# Antibody Fv design against a DHHA1 domain protein

The target is a DHHA1 domain protein from Faecalibacterium duncaniae.

Target sequence: MEASFVAVQVGSGVNISARSLGAVNVQVIMESLGGGGHQTMAAAQLKHITPEAARARIQTAIDQYRESQKKPLSKNEPESRKKEKQG

Starting Fv, numbered sequentially along each chain: VH: QVQLVESGGGVVQPGRSLRLSCAASGFTFSTYTMHWVRQAPGKGLEWVAIIIQITDNDYYADSVKGRFTISRDNSKNTLHLQMNSLRAEDTAIYYCARHDYTVRGGRYASYMDVWGQGTTVTVSS VL: QSVLTQPPSVSEAPRQRVTISCSGSSSKVDIDRVNWYQQFPGKAPKLLIYYASYRASGVSDRFSGSKSGTSASLAISGLQSEDEAYYYCAAKESNSAKYVFGGGTKLTVL

In silico complex, binder last:
Amino acid sequence: MEASFVAVQVGSGVNISARSLGAVNVQVIMESLGGGGHQTMAAAQLKHITPEAARARIQTAIDQYRESQKKPLSKNEPESRKKEKQG
Amino acid sequence: QVQLVESGGGVVQPGRSLRLSCAASGFTFSTYTMHWVRQAPGKGLEWVAIIIQITDNDYYADSVKGRFTISRDNSKNTLHLQMNSLRAEDTAIYYCARHDYTVRGGRYASYMDVWGQGTTVTVSS
Amino acid sequence: QSVLTQPPSVSEAPRQRVTISCSGSSSKVDIDRVNWYQQFPGKAPKLLIYYASYRASGVSDRFSGSKSGTSASLAISGLQSEDEAYYYCAAKESNSAKYVFGGGTKLTVL
């Protein structure tokens, strides 16, 4: 199991806890959703959402992360997300 | 190519409302976190609000919280700022900005890489 | 008061080097990942440096960034008249999705 994501309803929103064995950088995933943490342990809070909808949003963020890991990085430039390139 | 264009600014009296728009083109708008940043005449930049990619969670500077609302319409590639209960200190040029990120040293590294030209809001009696 | 503190102005002669500081408590801001923006009068800001020390695409290597403790610095070497502008540091607040800008520094090339 490379990483796990747990969604718990709190009030009208959802708290997400993420944990990995190290191969998946959960900090990047959670920070892209406005959260934070460390490479193997991170969290985010999602507003006004059910746990079911939150899990779909987490999967979208995971998919975005996996796509970004397939692209080489330049030392001197911000990496733009290559799937966003328009020509 | 990648472009942001703000509109909706104007002159209004205190207590009134304005709605700003930011039209995005040249990129997949729905997958980007977006910001509003303002600059009062002769002053520095002040961060105003953010809407988070994927979730649309919104966060605000204390100076505007409860009065301003950031939102987006992904079908029209448009970011919005609804400004209620306007005050004289809200007088500023308002910029929208695209938030992008990369990974550096195993960490999330984010920045505002594309800015619009701004739209001017003047709140005066 | 801004949580990121910059000097209001700095000046230096052409071809010299200038440093602009940005100070912030790590309990309040993520100073390790500070960004730097350049703004000419009447223009929108432009990203120069991100994550304290990485140059954005197309930015001259005369611009460099660094950090130490609770402070970050933008250095500009080989100063040119075209470098006269306002320079802002910016960072995410700690434990929050909020962002802040420093007060800005006006650079004058003498």

All structures and binding outcomes here are computed predictions, not laboratory measurements.

## Candidate 1: heavy-chain R107P + light-chain S57D

Basically, R107P + S57D pushes predicted binding sharply downward. Heavy-chain Arg107 hydrogen-bonds to target Gln27, while light-chain Ser57 grazes target Asn76, Glu77 and Pro78. The variant has no reliable placement. Proline may strain CDR-H3, or aspartate may repel Glu77. The starting design remains the incumbent.

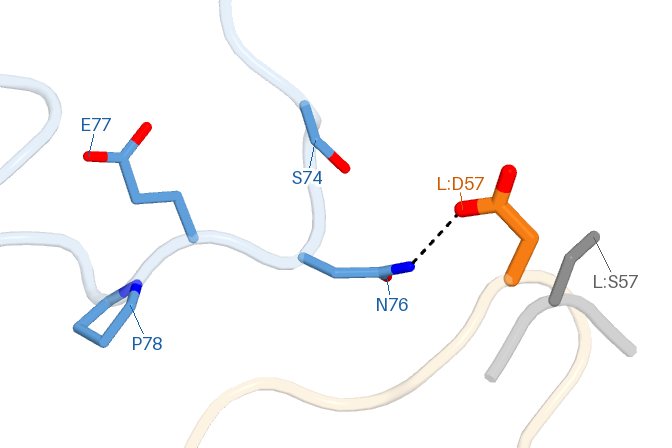
Light-chain S57D near target Ser74, Asn76, Glu77 and Pro78, with the old side chain gray, the new one orange and target residues blue. Throughout, dashed lines are the polar contacts of just the one model drawn; the description keeps to bonds found in a majority of the models.

## Candidate 2: heavy-chain D113A + light-chain K92R

The D113A + K92R variant gains predicted affinity and becomes the incumbent. In CDR-L3, Lys92 only brushes target Glu31, whereas Arg92 forms a salt bridge with it and hydrogen-bonds to the backbone of target Gly34 and Gly35. Arginine's broad guanidinium group suits such neighboring acceptors, although D113A, which makes no lasting contact, could also contribute. The pose shifts, and heavy-chain Gln53 loses its backbone hydrogen bond to target Ser32.

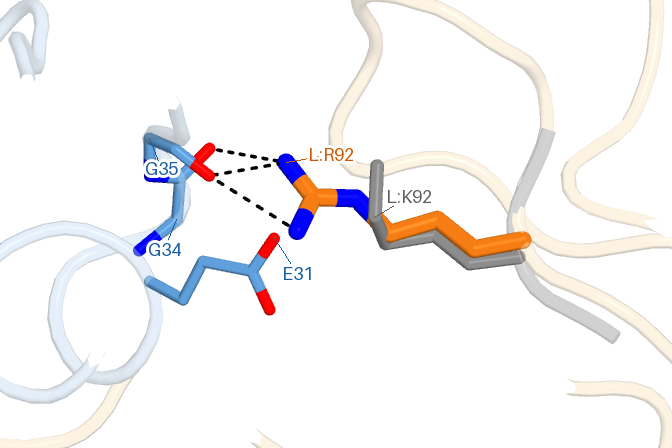
Light-chain K92R with target Glu31, Gly34 and Gly35.

## Candidate 3: heavy-chain I54W + light-chain R33W

With I54W + R33W in place, the binder is predicted to fall far short of the incumbent. In CDR-H2, Ile54 nestles against target Leu33, Arg57, Thr60 and Ala61, and its backbone hydrogen-bonds to Arg57. Light-chain Arg33 pairs with target Glu31. The variant docks differently, with Trp54 merely grazing target Gln27 and Trp33 target Gln45. Excess bulk, lost charge or both may be responsible.

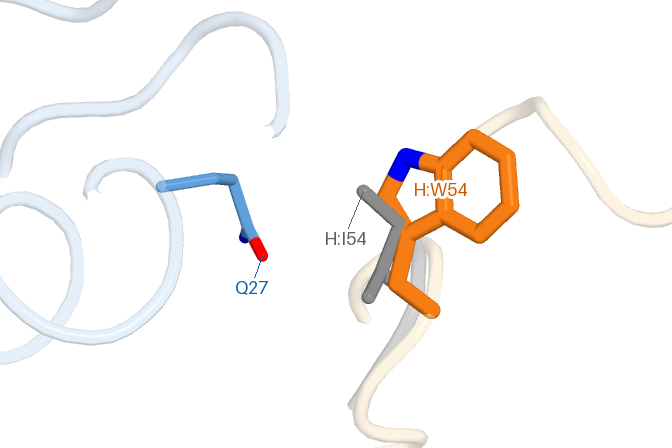
Heavy-chain I54W near target Gln27, with the old binder laid onto the new pose.

## Candidate 4: heavy-chain R107Q + light-chain S96T

Basically, R107Q + S96T pushes modelled binding upward, and this becomes the incumbent. Heavy-chain Arg107 by now only skims target Gln27 and Gly37, and Gln107 likewise skims Gln27. Light-chain position 96 makes no lasting contact either way. These contacts explain little, but the shifted pose gives heavy-chain Asp100 packing and a salt bridge with target Lys85.

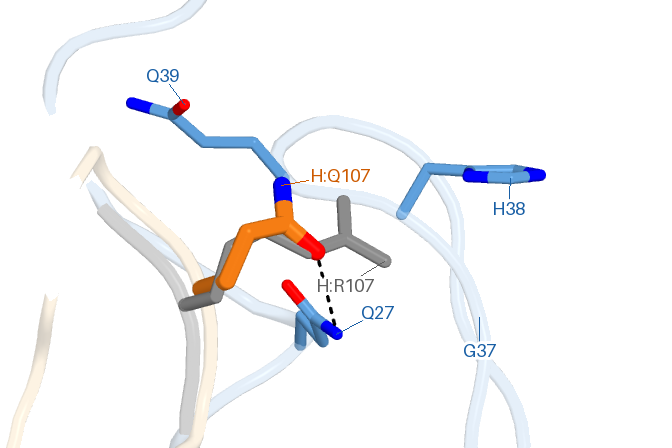
Heavy-chain R107Q with target Gln27, Gly37, His38 and Gln39.

## Candidate 5: heavy-chain Q107R + Y108L

The Q107R + Y108L variant loses much of its predicted affinity. The restored Arg107 packs against and hydrogen-bonds to target Gln27 and pairs with Glu31. However, Tyr108 lies across target Gln27, Val28 and Glu31, whereas Leu108 sits against Glu31 and Ser32. The Asp100 salt bridge also disappears as the pose moves. A flat ring may cover this helix better than leucine does, so the incumbent's tyrosine is worth watching.

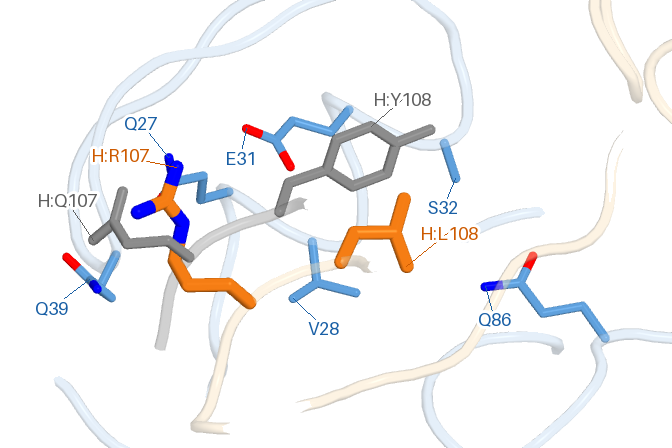
Heavy-chain Y108L and Q107R with target Gln27, Val28, Glu31, Ser32, Gln39 and Gln86.

## Candidate 6: heavy-chain I52L + light-chain N95G

With I52L + N95G in place, the binder is expected to underperform the incumbent badly. Heavy-chain Ile52 rests on target Leu33 and Gly34, while light-chain Asn95 has no persistent partner. No dependable pose emerges. Leucine's different branching might fit less well, or glycine might loosen CDR-L3.

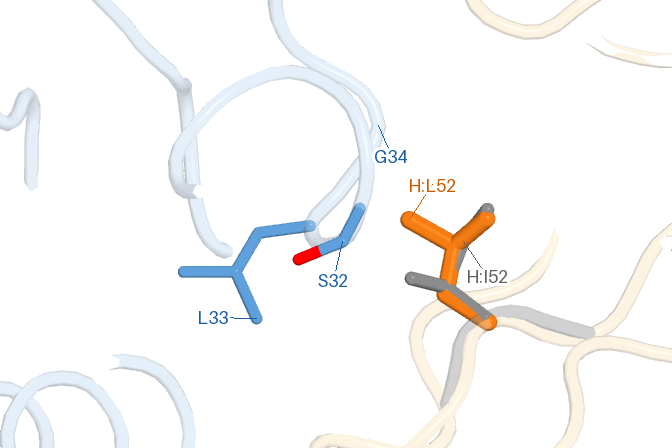
Heavy-chain I52L near target Ser32, Leu33 and Gly34, with the variant laid onto the earlier pose.

## Candidate 7: heavy-chain N57R + Y108N

Basically, N57R + Y108N sends predicted binding steeply downward. Heavy-chain Asn57 packs against target Lys47 and hydrogen-bonds to its backbone, and Tyr108 covers target Gln27, Val28 and Glu31. The variant cannot be placed with confidence. Arginine would bring positive charge beside a lysine, and asparagine offers Val28 little nonpolar surface, so either mutation could hurt.

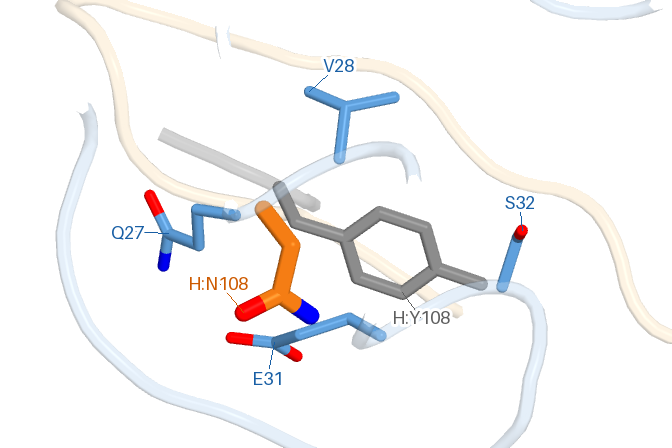
Heavy-chain Y108N near target Gln27, Val28, Glu31 and Ser32, with the variant laid onto the earlier pose.

## Candidate 8: heavy-chain G106N + light-chain N95G

The G106N + N95G variant suffers a large loss of computed affinity. The backbone of heavy-chain Gly106 hydrogen-bonds to target Asn25, and light-chain Asn95 has no lasting contact. Again the pose is unresolved. CDR-H3 may rely on glycine's backbone freedom, though N95G remains a possible cause.

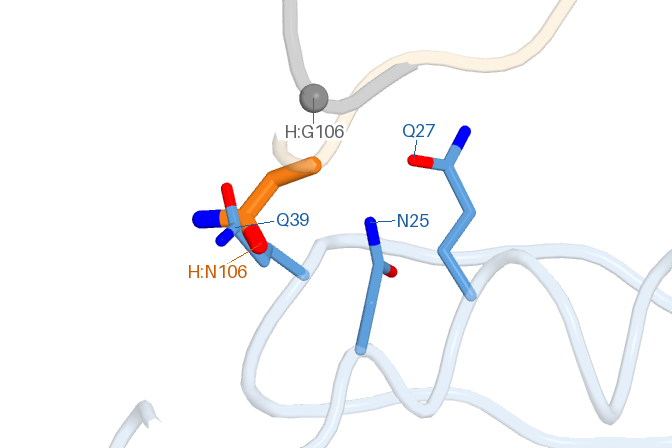
Heavy-chain G106N near target Asn25, Gln27 and Gln39, with the variant laid onto the earlier pose.

## Candidate 9: heavy-chain Q53K + light-chain Y54R + N95G

With Q53K + Y54R + N95G in place, the binder outperforms the incumbent in prediction and replaces it. Like the glutamine before it, heavy-chain Lys53 lies against target Ser32 and hydrogen-bonds to Gln64. Neither light-chain position holds a steady contact, before or after. In the shifted pose, heavy-chain Arg104 meets target Glu84, while heavy-chain Asp100 and light-chain Arg33 lose their salt bridges.

The contacts do not clearly explain the gain. N95G is tolerated here, which moves suspicion toward its earlier partners, I52L and G106N.

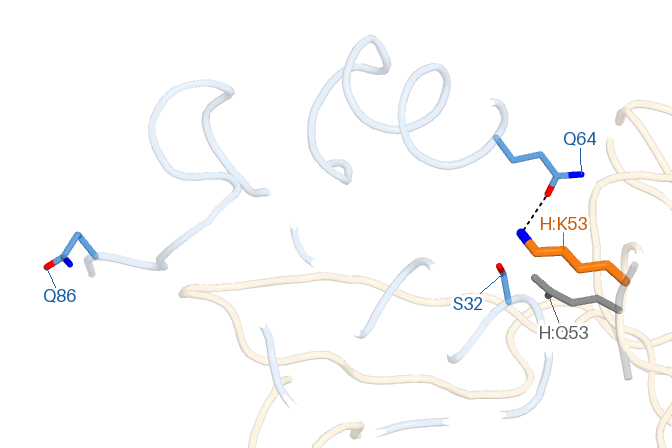
Heavy-chain Q53K with target Ser32, Gln64 and Gln86.

## Candidate 10: heavy-chain I52L + G106N + Y108L

Basically, I52L + G106N + Y108L pushes expected binding far downward. Leu52 keeps target Leu33 but loses Gly34, and Leu108 keeps target Val28 and Glu31 but loses Gln27. Where Gly106 now only skims the surface, Asn106 hydrogen-bonds to target Asn25 and Gln39. The pose shifts, taking heavy-chain Ile54 off Leu33 and breaking the hydrogen bond from heavy-chain Asn57 to target Lys47. The new polar contacts apparently cannot compensate.

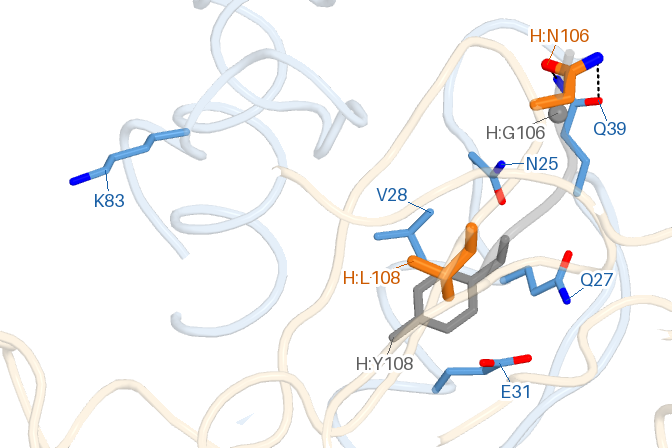
Heavy-chain Y108L and G106N with target Asn25, Gln27, Val28, Glu31, Gln39 and Lys83.

## Candidate 11: heavy-chain Y32H + G106N + Y108L

The Y32H + G106N + Y108L variant loses predicted affinity heavily. Heavy-chain position 32 has no regular partner as either residue. The Asn106 backbone hydrogen-bonds to target Asn25 and Gln39, and Leu108 again misses Gln27. Heavy-chain Val103 replaces Tyr101 against target Val28, suggesting that CDR-H3 settles differently.

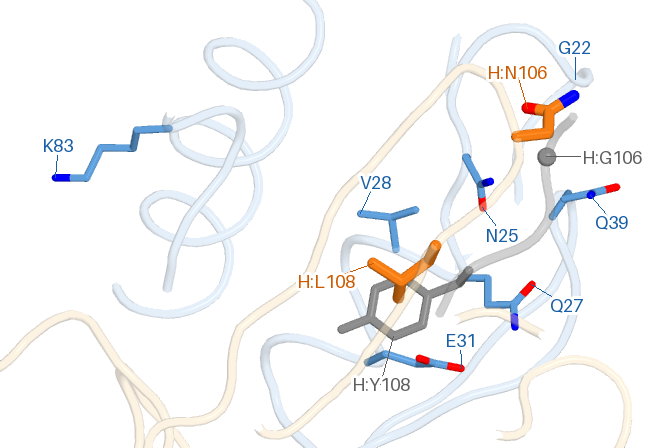
Heavy-chain Y108L and G106N with target Gly22, Asn25, Gln27, Val28, Glu31, Gln39 and Lys83.

## Candidate 12: heavy-chain G106N + Y108L

With only G106N + Y108L in place, the binder is still modelled far below the incumbent. Asn106 engages target Gln39, but Leu108 lacks tyrosine's contact with Gln27. Heavy-chain Thr31, Tyr101 and Arg104 leave target Gln64, Val28 and Glu84, respectively. This pair thus suffices for a large loss without I52L or Y32H, even though light-chain Arg33 regains its salt bridge with target Glu31.

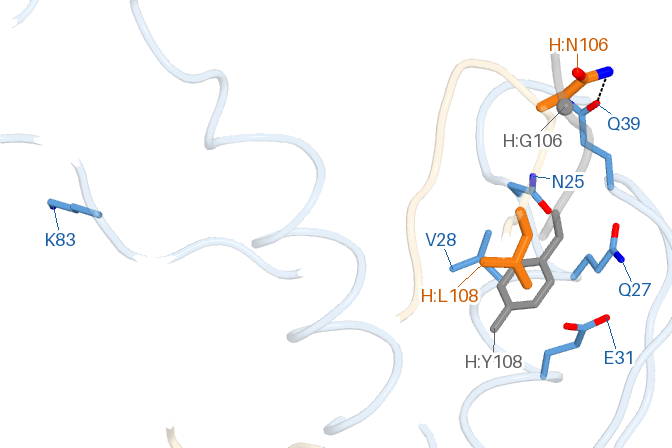
Heavy-chain Y108L and G106N with target Asn25, Gln27, Val28, Glu31, Gln39 and Lys83.

## Candidate 13: heavy-chain H99E + Y108L

Basically, H99E + Y108L drives computed binding sharply downward. His99 has no stable target contact, while Tyr108 spans target Gln27, Val28 and Glu31. The variant yields no trustworthy pose. Glutamate could disturb the base of CDR-H3, but the loss of Tyr108 is the recurring suspect.

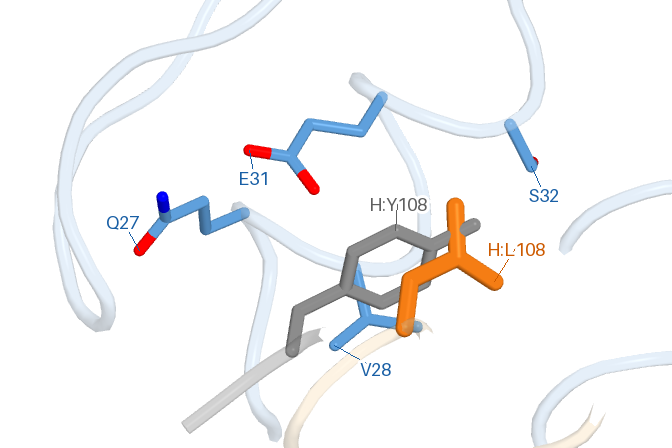
Heavy-chain Y108L with target Gln27, Val28, Glu31 and Ser32.

## Candidate 14: heavy-chain T31K + light-chain Y99R

The T31K + Y99R variant gains modelled affinity and takes over as the incumbent. In CDR-H1, Thr31 packs against target Gln64, which Lys31 only brushes. Light-chain position 99 makes no steady contact as either residue, and the pose shift takes heavy-chain Arg104 off target Glu84. The contacts leave the gain unexplained, although both mutations add positive charge, which might complement the target's glutamates at longer range.

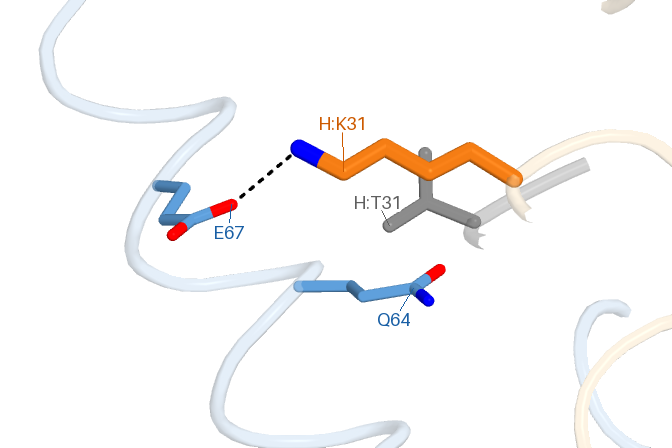
Heavy-chain T31K with target Gln64 and Glu67.

## Candidate 15: heavy-chain I52Q + light-chain A56V + A97D

With I52Q + A56V + A97D in place, the binder is predicted to trail the incumbent by a wide margin. Heavy-chain Ile52 packs against target Leu33 and Gly34, while light-chain Ala56 and Ala97 lightly touch target Pro78 and Gly34, respectively. No credible pose remains. Glutamine may suit the nonpolar patch poorly, valine may crowd its surroundings, or aspartate may repel target Glu31.

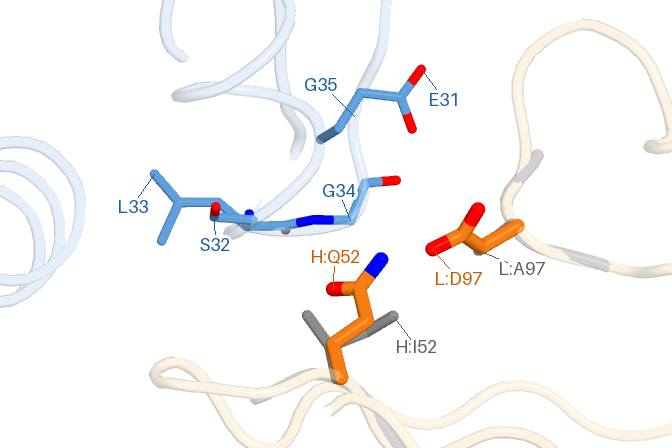
Heavy-chain I52Q and light-chain A97D near target Glu31, Ser32, Leu33, Gly34 and Gly35, with the variant laid onto the earlier pose.

## The resulting design

Candidate 14 is the best overall, with a confidently modelled interface and far better predicted binding than the start. It carries heavy-chain T31K + Q53K + R107Q + D113A and light-chain Y54R + K92R + N95G + S96T + Y99R.

Final Fv: VH: QVQLVESGGGVVQPGRSLRLSCAASGFTFSKYTMHWVRQAPGKGLEWVAIIIKITDNDYYADSVKGRFTISRDNSKNTLHLQMNSLRAEDTAIYYCARHDYTVRGGQYASYMAVWGQGTTVTVSS VL: QSVLTQPPSVSEAPRQRVTISCSGSSSKVDIDRVNWYQQFPGKAPKLLIYYASRRASGVSDRFSGSKSGTSASLAISGLQSEDEAYYYCAARESGTAKRVFGGGTKLTVL

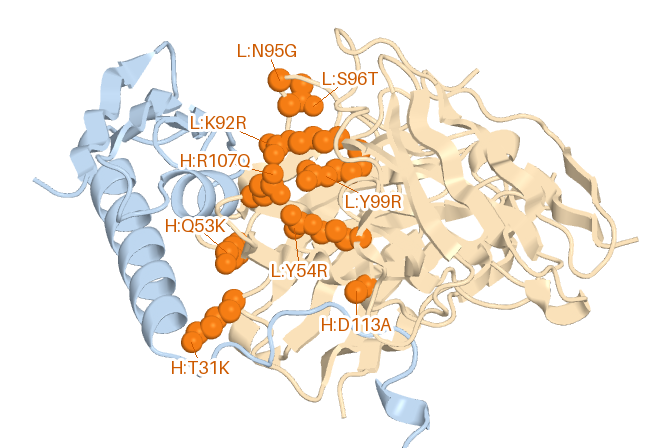
The final complex, with the target pale blue, the binder pale orange and side chains that differ from the start as orange spheres.

## What this target wants from a binder

The predictions favor branched nonpolar side chains in CDR-H2: heavy-chain Ile52 on target Leu33 and Gly34, and Ile54 against Leu33, Arg57, Thr60, Ala61 and Gln64. Nearby, a long hydrogen-bond donor at heavy-chain position 53 reaches target Gln64, while heavy-chain Asn57, Asp58 and Tyr59 hold target Lys47 through hydrogen bonds, opposite charge and packing.

The target helix bearing Gln27, Val28 and Glu31 appears to prefer aromatic cover from heavy-chain Tyr108 and Tyr101, with flexible Gly106 between them in the loop. Light-chain Arg92 supplies positive charge for Glu31 and donors for the Gly34 and Gly35 backbone. On the target's C-terminal loop, heavy-chain Arg104 and light-chain Tyr50 engage Glu77, and Pro78 rests against light-chain Tyr50 and Leu47 and heavy-chain Tyr111.

The predictions disfavor every candidate that replaces heavy-chain Ile52, Ile54, Asn57, Gly106 or Tyr108, puts proline at heavy-chain position 107, or adds an acidic residue. No mutation appears alone, so individual blame remains an inference. They favor preserving the packing core over trading it for extra polar contacts, and exploring changes, often positively charged ones, around its edge.